# Design review of a nanobody against a DUF6455 family protein

The target was a DUF6455 family protein from Aliiroseovarius.

Target sequence: MPLKSGYDHHANLVDRMADTLGLDLRREMERARLTFQQLDGAVVRCMDCPDPEGCELWMEQRNDGATHAPGICRNKALLENLREYG

Starting nanobody, numbered sequentially along the chain like the target: QVQLQESGGGLVQPGGSLRLSCAASGLSGDFPFASWYRQAPGKERELVATTLVVFGLTQYADSVKGRFTISRDNAKNTVSLQMNSLKPEDTAVYYCNLRAYYDGRYQDYWGQGTQVTVSS

Predicted starting complex, target first:
């Protein structure tokens, strides 16, 4: 089941989810609103996601963006808080 | 199990260059969070460079910006630090630090250190 590495795959999912919510994670880090530790933690939480394929499908259906992450996203609180203060 | 070995240190004249490497063995997966630290005699250890390569993100200490470059080679399981325009104040023991997911745990791993000496 694991193809290359679980970490790289989920790092891409976190980045894509942020993009879907209109966040630029690199900008958030430049602004000191997101640390390397927080981002690493987000990836690790995403690795515990019960349905990563469903997450990918959800994002594919929202090519014009979204204001809220799906309820199953383990990073919903983190990402939505970044949107509110940014 | 997981072991880190730094190499590439040595004696160099001011203005010179060195390339440090950190080879990881025993890892069964990625080491997505990699850093270089240094410690000069009588001083506290300081962060020099860090990378979360999957995101294309890097951070450097102000004192090395524009002179040092951190990089990762996934095929060789190595992290490197290219150090250009070296100055005497860069003299220190350089340590590699990897944070990696191994055996169900996310852990820090440290190398033994490699000495860099910049002297005219």
């Amino acid at each position: 089941m694991p193809l290359k590495s679980g970490y790289d795959h989920h790092a891409n999912l976190v980045d894509r989810m942020a993009d879907t919510l209109g966040l630029d994670l690199r900008r958030e880090m430049e602004r000191a609103r997101l640390t390397f530790q927080q981002l690493d933690g987000a990836v690790v939480r995403c690795m515990d996601c019960p349905d990563p394929e469903g997450c990918e499908l959800w994002m594919e259906q929202r090519n014009d963006g979204a204001t809220h992450a799906p309820g199953i996203c383990r990073n919903k609180a983190l990402l939505e808080n970044l949107r509110e203060y940014g | 199990q997981v072991q880190l070995q730094e190499s590439g240190g040595g004696l160099v004249q001011p203005g010179g260059s060195l390339r440090l490497s950190c080879a990881a063995s025993g890892l069964s997966g990625d080491f997505p969070f990699a850093s270089w630290y240094r410690q000069a005699p009588g001083k506290e250890r300081e962060l020099v460079a860090t990378t979360l390569v999957v995101f294309g993100l890097t951070q450097y200490a102000d004192s090395v910006k524009g002179r040092f470059t951190i990089s990762r080679d996934n095929a060789k399981n190595t992290v490197s630090l290219q150090m250009n325009s070296l100055k005497p104040e860069d003299t220190a023991v350089y340590y590699c630090n990897l944070r990696a997911y191994y055996d169900g745990r996310y852990q820090d791993y440290w190398g033994q250190g490699t000495q860099v000496t910049v002297s005219s």

All structures and effects on binding described here came from prediction, not from laboratory measurement.

Trial 1. Binder Leu57 was changed to Phe and Tyr106 to Trp. Leu57, in CDR2, had rested against target Arg26, Met29 and Phe36, while Tyr106, in CDR3, had touched and hydrogen-bonded to target Asp40. Predicted binding after these changes was reduced, and the starting design remained the incumbent. No reliable pose emerged, though either larger side chain may have crowded its site.

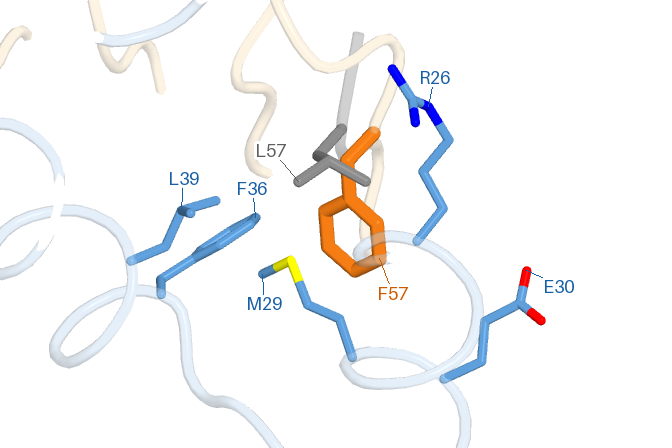
Leu57 to Phe, with the old side chain gray, the new one orange, and target residues including Arg26, Met29 and Phe36 blue. Dashes in these pictures mark polar contacts in a single prediction; a bond that most other predictions lack is treated as absent in the text.

Trial 2. Binder Phe33, a CDR1 residue lying against target Phe36 and Asp40, was changed to Tyr, and Leu57 to Lys. The pair worsened predicted binding and left the pose uncertain. Lysine plausibly suited the leucine's site poorly, bringing a positive charge near target Arg26 and the nonpolar Met29 and Phe36.

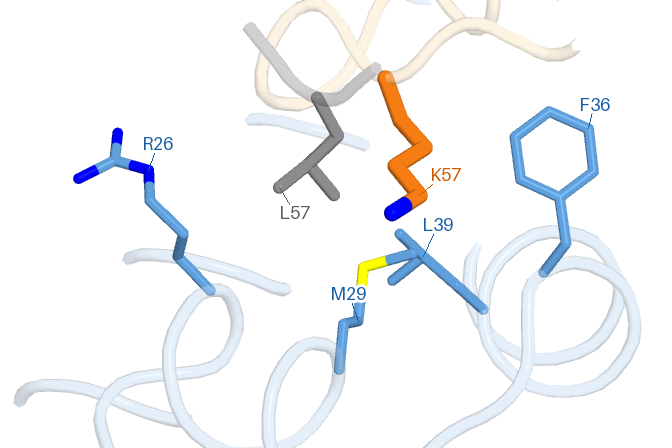
Leu57 to Lys, with target Arg26, Met29, Phe36 and Leu39.

Trial 3. This trial examined binder Asp30 to Asn in CDR1 and Val54 to Arg in CDR2. Asp30 had sat near the like charge of target Asp8, and Val54 had touched target Asp8 and Ala11. Modelled binding was diminished, with no dependable pose. Both changes looked electrostatically helpful, so arginine's bulk may have outweighed any benefit.

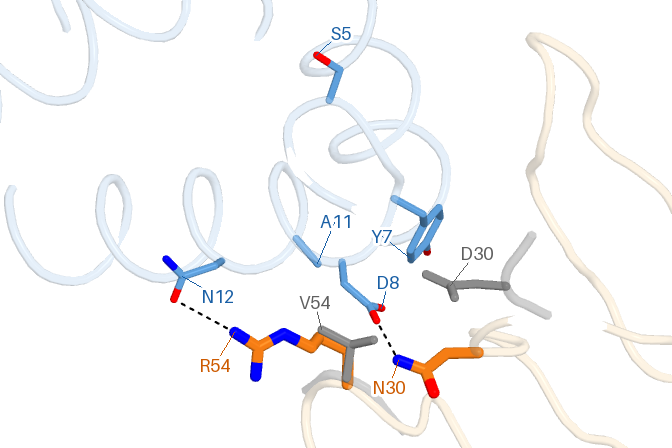
Val54 to Arg and Asp30 to Asn, with target Tyr7, Asp8 and Ala11.

Trial 4. Binder Phe33 was changed to Gln and Phe55 to Gly. Phe55, in CDR2, had contacted target Ala11, Asp15, Leu39 and Val43, with a backbone hydrogen bond to Arg26. Binding afterwards was predicted to be weaker. The variant could not be placed reliably, but removing two rings probably cost nonpolar packing.

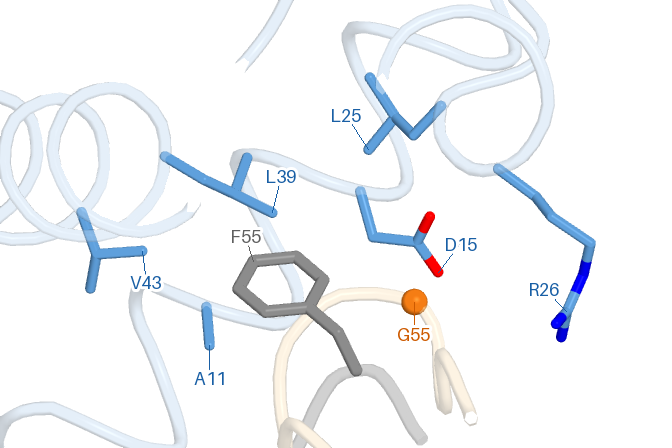
Phe55 to Gly, with target Ala11, Asp15, Leu39 and Val43.

Trial 5. Binder Phe55 to Tyr added a hydroxyl to the ring beside target Leu39 and Val43, and Tyr106 to Leu replaced a partner of target Asp40. Together they worsened expected binding. The pose was unresolved; the hydroxyl may have been costly to bury, and a leucine side chain could not hydrogen-bond to Asp40.

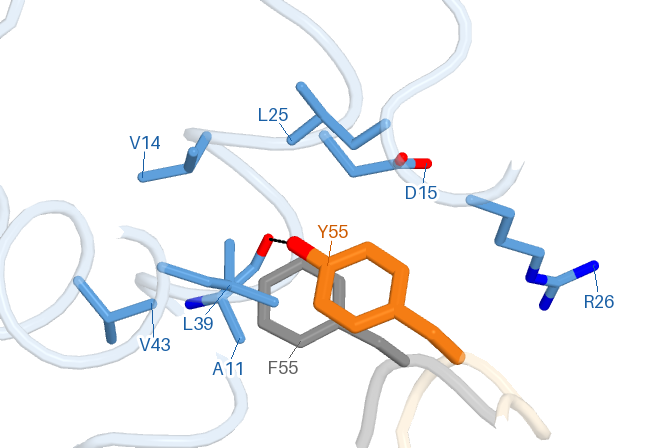
Phe55 to Tyr, with target Ala11, Val14, Asp15, Leu39 and Val43.

Trial 6. Here binder Phe55 to Ala was examined with Arg99 to Gly, which replaced a CDR3 residue salt-bridged to target Asp40. Computed binding was diminished, and no trustworthy pose resulted. Losing the ring, losing the salt bridge or loosening CDR3 could each have contributed.

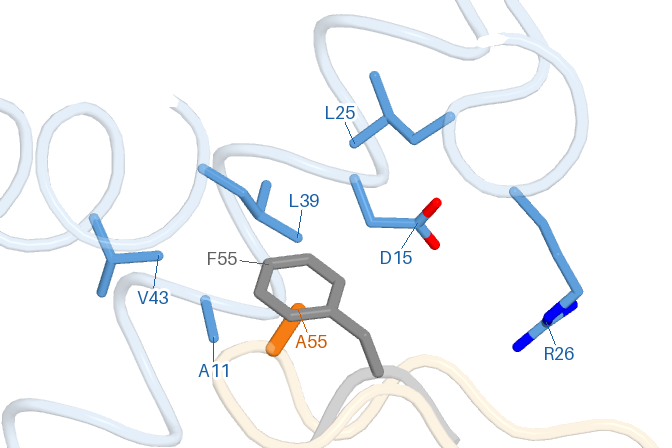
Phe55 to Ala, with target Ala11, Asp15, Leu39 and Val43.

Trial 7. Binder Leu57, beside target Arg26, Met29 and Phe36, was changed to Met, and Ala100, a CDR3 residue without consistent target contact, to Leu. Predicted binding after these changes improved, and the variant became the incumbent. Met57 kept the leucine's partners and added target Leu25 and Leu39, whereas Leu100 found no steady partner. The pose shifted: binder Asp30 came against target Asp8, binder Leu52 left target Tyr7, and binder Arg99 lost its salt bridge. A flexible, unbranched nonpolar chain probably fitted this helical surface better, although the two changes were never separated.

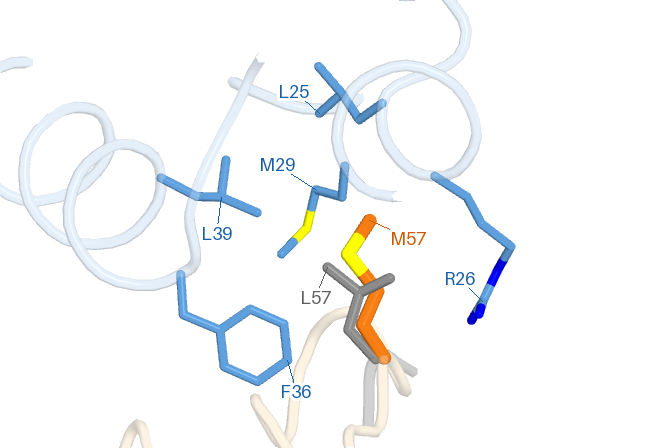
Leu57 to Met, with target Leu25, Arg26, Met29, Phe36 and Leu39.

Trial 8. Binder Asp30 to Glu was paired with Phe33 to Met. Asp30 had hydrogen-bonded to target Ser5 and the backbone of Tyr7 and Asp8, and Phe33 had touched target Phe36 and Asp40. The pair greatly worsened predicted binding and gave no credible pose. The longer acid may have missed those hydrogen bonds, while methionine lacked a flat face to offer Phe36.

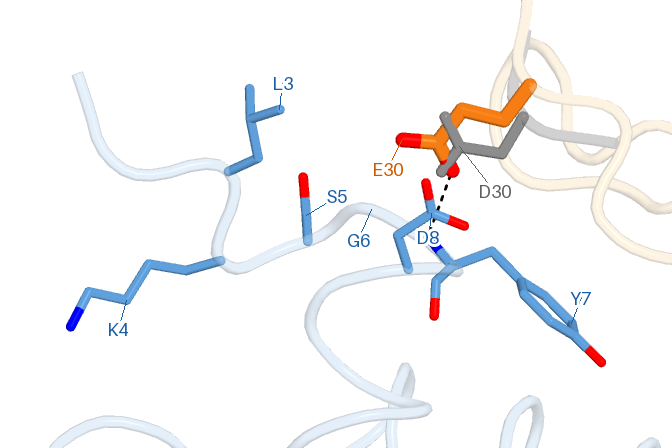
Asp30 to Glu, with target Ser5, Gly6, Tyr7 and Asp8.

Trial 9. This trial examined binder Phe55 to Val and Tyr101 to Met. Tyr101, in CDR3, had lain against target Tyr7, Val44 and Met47. Modelled binding was diminished, and the placement was uncertain. Valine was perhaps too short to span target Ala11, Leu39 and Val43 as phenylalanine had.

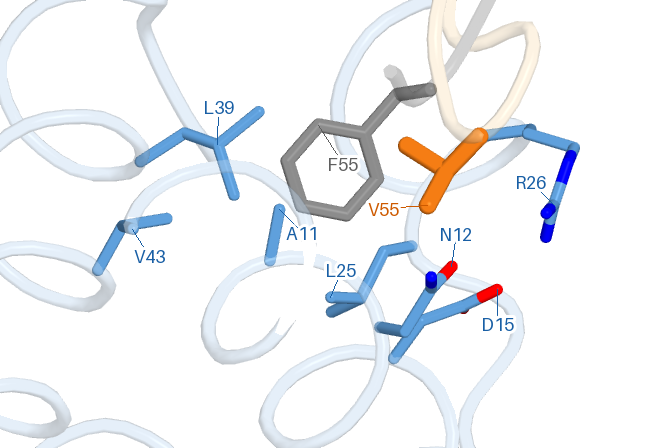
Phe55 to Val, with target Ala11, Asp15, Leu39 and Val43.

Trial 10. Binder Thr50, a CDR2 neighbor of target Phe36, was changed to Trp, and Tyr106, bonded to target Asp40, to His. Expected binding afterwards was sharply reduced, with no settled pose. Tryptophan may have overfilled the space beside Phe36, and histidine may have fallen short of Asp40.

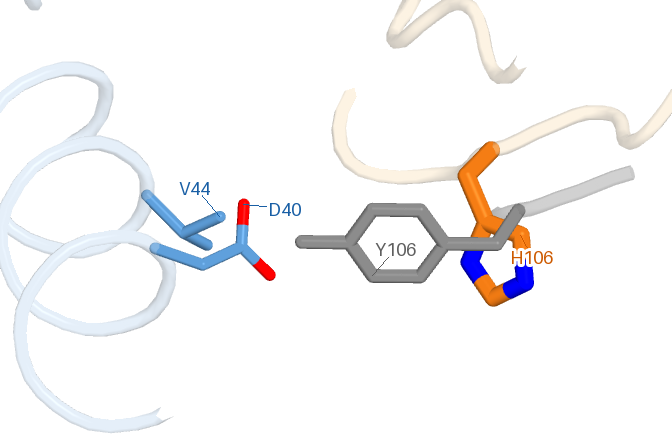
Tyr106 to His, with target Asp40 and Val44.

Trial 11. Binder Gly56, which had grazed target Arg26 from CDR2, was changed to Thr, and Tyr106 to Trp. Together they made predicted binding much worse. No usable pose explained why. Tryptophan had now featured in two setbacks, suggesting that the tyrosine's bond to target Asp40 mattered, though a branched residue at 56 might also have strained the loop.

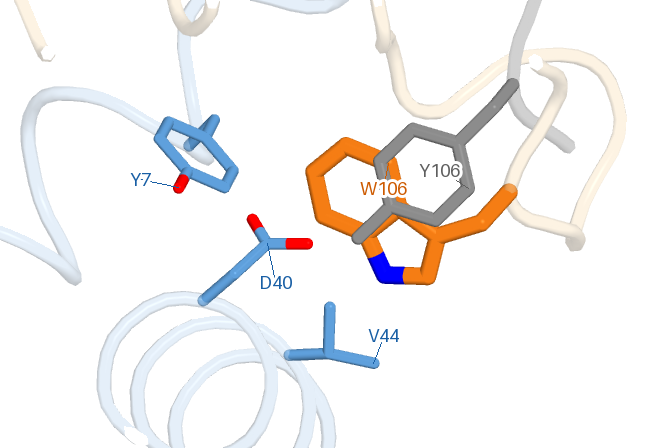
Tyr106 to Trp, with target Tyr7, Asp40 and Val44.

Trial 12. Here the binder changes were Leu52 to Ile and Tyr106 to Asp. Leu52, in CDR2, had contacted target Phe36 and Leu39. Computed binding was diminished, and the new contacts could not be established. Aspartate would probably have been repelled by target Asp40, and isoleucine's earlier branch may have fitted less well.

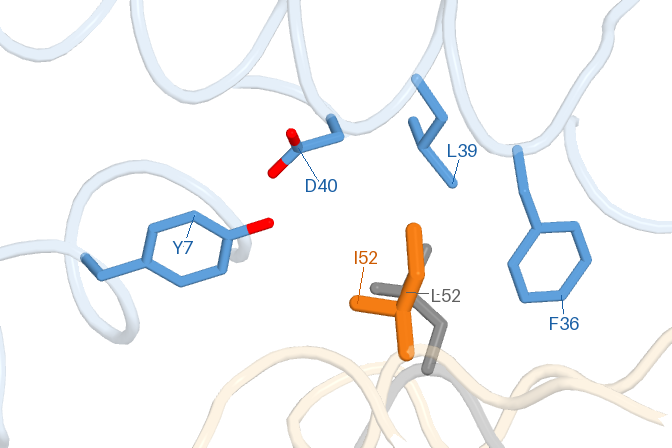
Leu52 to Ile, with target Tyr7, Phe36, Leu39 and Asp40.

Trial 13. Binder Gly56, at the edge of target Arg26, was changed to Gln, and Tyr101 to Arg. Predicted binding after these changes was reduced. The pose was unreliable, but a charged group may have been unwelcome among the tyrosine's former partners, target Tyr7, Val44 and Met47.

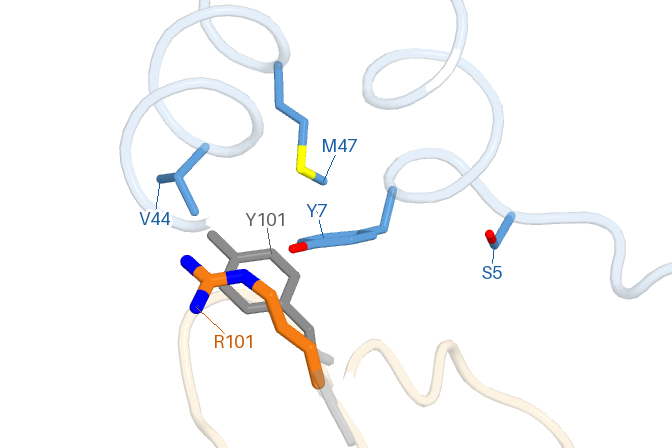
Tyr101 to Arg, with target Ser5, Tyr7, Val44 and Met47.

Trial 14. Binder Leu52, against target Phe36 and Leu39, was changed to Phe, and Gly56, brushing target Arg26, to Asp. The pair greatly improved predicted binding, and both changes joined the incumbent. Phe52 retained the leucine's contacts and also reached target Tyr7 and Asp40, while Asp56 made no persistent contact. The ring likely filled space between target helices, although Asp56 could have helped through loop shape or longer-range attraction to Arg26.

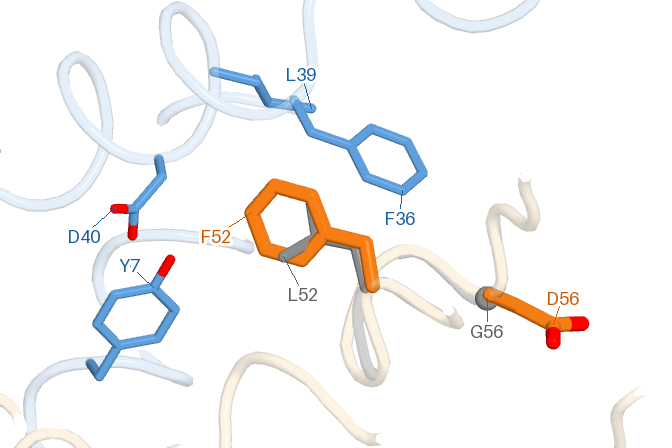
Leu52 to Phe and Gly56 to Asp, with target Tyr7, Phe36, Leu39 and Asp40.

Trial 15. This trial examined binder Asp30 to Tyr and Tyr101 to Val. Asp30 had pressed against target Asp8, and Tyr101 against target Tyr7, Val44 and Met47. Modelled binding was greatly diminished. Tyr30 touched target Lys4, Tyr7 and Asp8 and hydrogen-bonded to Asp8, but Val101 only skimmed Tyr7 and Val44, and binder Val54 lost contact with Asp8. The lost packing apparently outweighed the gains.

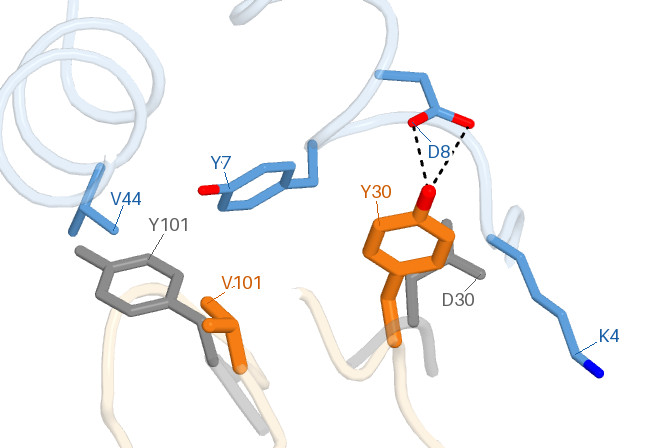
Asp30 to Tyr and Tyr101 to Val, with target Lys4, Tyr7, Asp8 and Val44 and the old binder overlaid on the new pose.

Trial 16. Binder Asp30 to Ser and Tyr101 to Ser replaced the same two residues with small polar ones. Binding afterwards was predicted to be weaker. Ser30 hydrogen-bonded to target Asp8, Ser101 did so to target Asp40, and binder Val54 gained contact with target Tyr7. These bonds, formed in competition with water, probably could not repay the loss of nonpolar packing at 101.

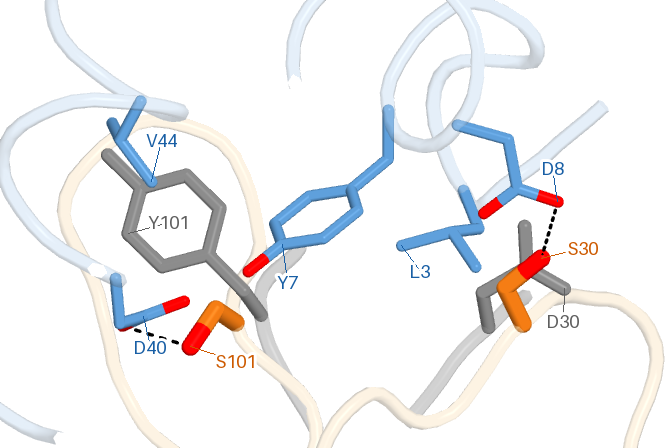
Tyr101 to Ser and Asp30 to Ser, with target Tyr7, Asp8 and Asp40 and the old binder overlaid on the new pose.

Trial 17. Binder Pro32 to Glu, in CDR1, and Tyr101 to Asp replaced two residues that had touched target Tyr7. They severely worsened expected binding and left the pose in doubt. Two more acids near target Asp8 and Asp40 plausibly traded packing for repulsion.

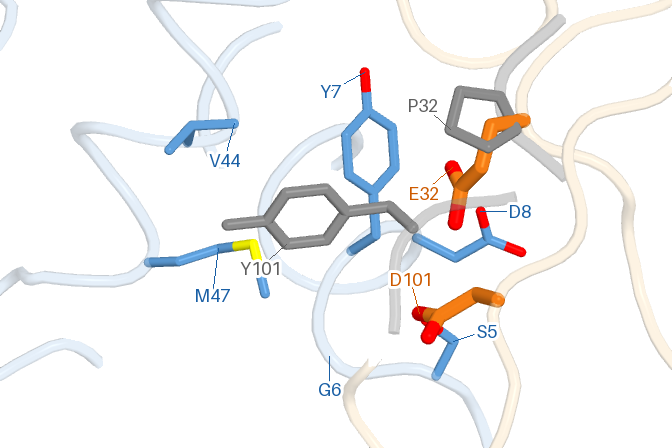
Tyr101 to Asp and Pro32 to Glu, with target Tyr7, Asp8, Val44 and Met47 and the variant overlaid on the earlier pose.

Trial 18. Here binder Pro32 to Val and Tyr101 to Ile were examined. Both old residues had touched target Tyr7, and the tyrosine also Val44 and Met47. Predicted binding was enhanced, and both changes were kept. Val32 contacted target Tyr7 and Asp40, and Ile101 only Tyr7. Binder Val54 also reached Tyr7, while binder Asp30 and Phe33 stopped packing against target Asp8 and Asp40, respectively. A snugger nonpolar surround for Tyr7 may have helped, but the contacts did not fully explain why isoleucine fared well here when valine and methionine, in other pairings, had not.

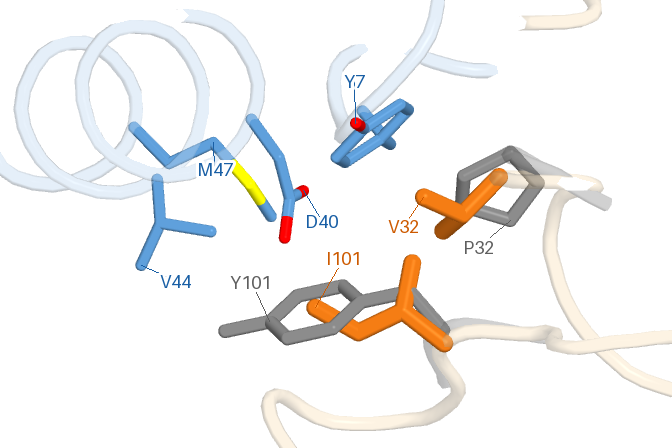
Tyr101 to Ile and Pro32 to Val, with target Tyr7, Asp40, Val44 and Met47.

The best design was the incumbent from trial 18, carrying Pro32 to Val, Leu52 to Phe, Gly56 to Asp, Leu57 to Met, Ala100 to Leu and Tyr101 to Ile. Its predicted binding was far better than the starting design's, and its interface was modelled with moderate confidence.

Final nanobody: QVQLQESGGGLVQPGGSLRLSCAASGLSGDFVFASWYRQAPGKERELVATTFVVFDMTQYADSVKGRFTISRDNAKNTVSLQMNSLKPEDTAVYYCNLRLIYDGRYQDYWGQGTQVTVSS

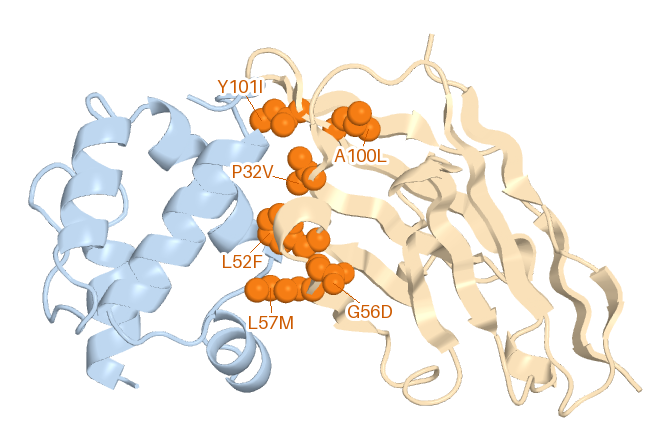
The final complex, with the target pale blue, the binder pale orange and the changed side chains as orange spheres.

Because changes always came in pairs, preferences at single positions remained inferences. The predictions favored a largely nonpolar CDR2 against the target's helices: phenylalanine at 52 spanning target Tyr7, Phe36 and Leu39, phenylalanine at 55 against Ala11, Leu39 and Val43, and flexible methionine at 57 reaching Leu25, Met29 and Phe36. They also favored aliphatic side chains at binder 32, 54 and 101 around target Tyr7, and keeping binder Phe33 and Thr50 beside target Phe36. The favored polar contacts were hydrogen bonds from binder Tyr106 to target Asp40, from binder Asp30 to the backbone of target Tyr7, and from the binder's backbone at 55 and 56 to target Arg26. The predictions argued against shrinking Phe55, replacing Tyr106, or placing charges at binder 32, 54, 57 or 101. No variant that replaced Asp30 improved predicted binding, despite the like charge on target Asp8 beside it.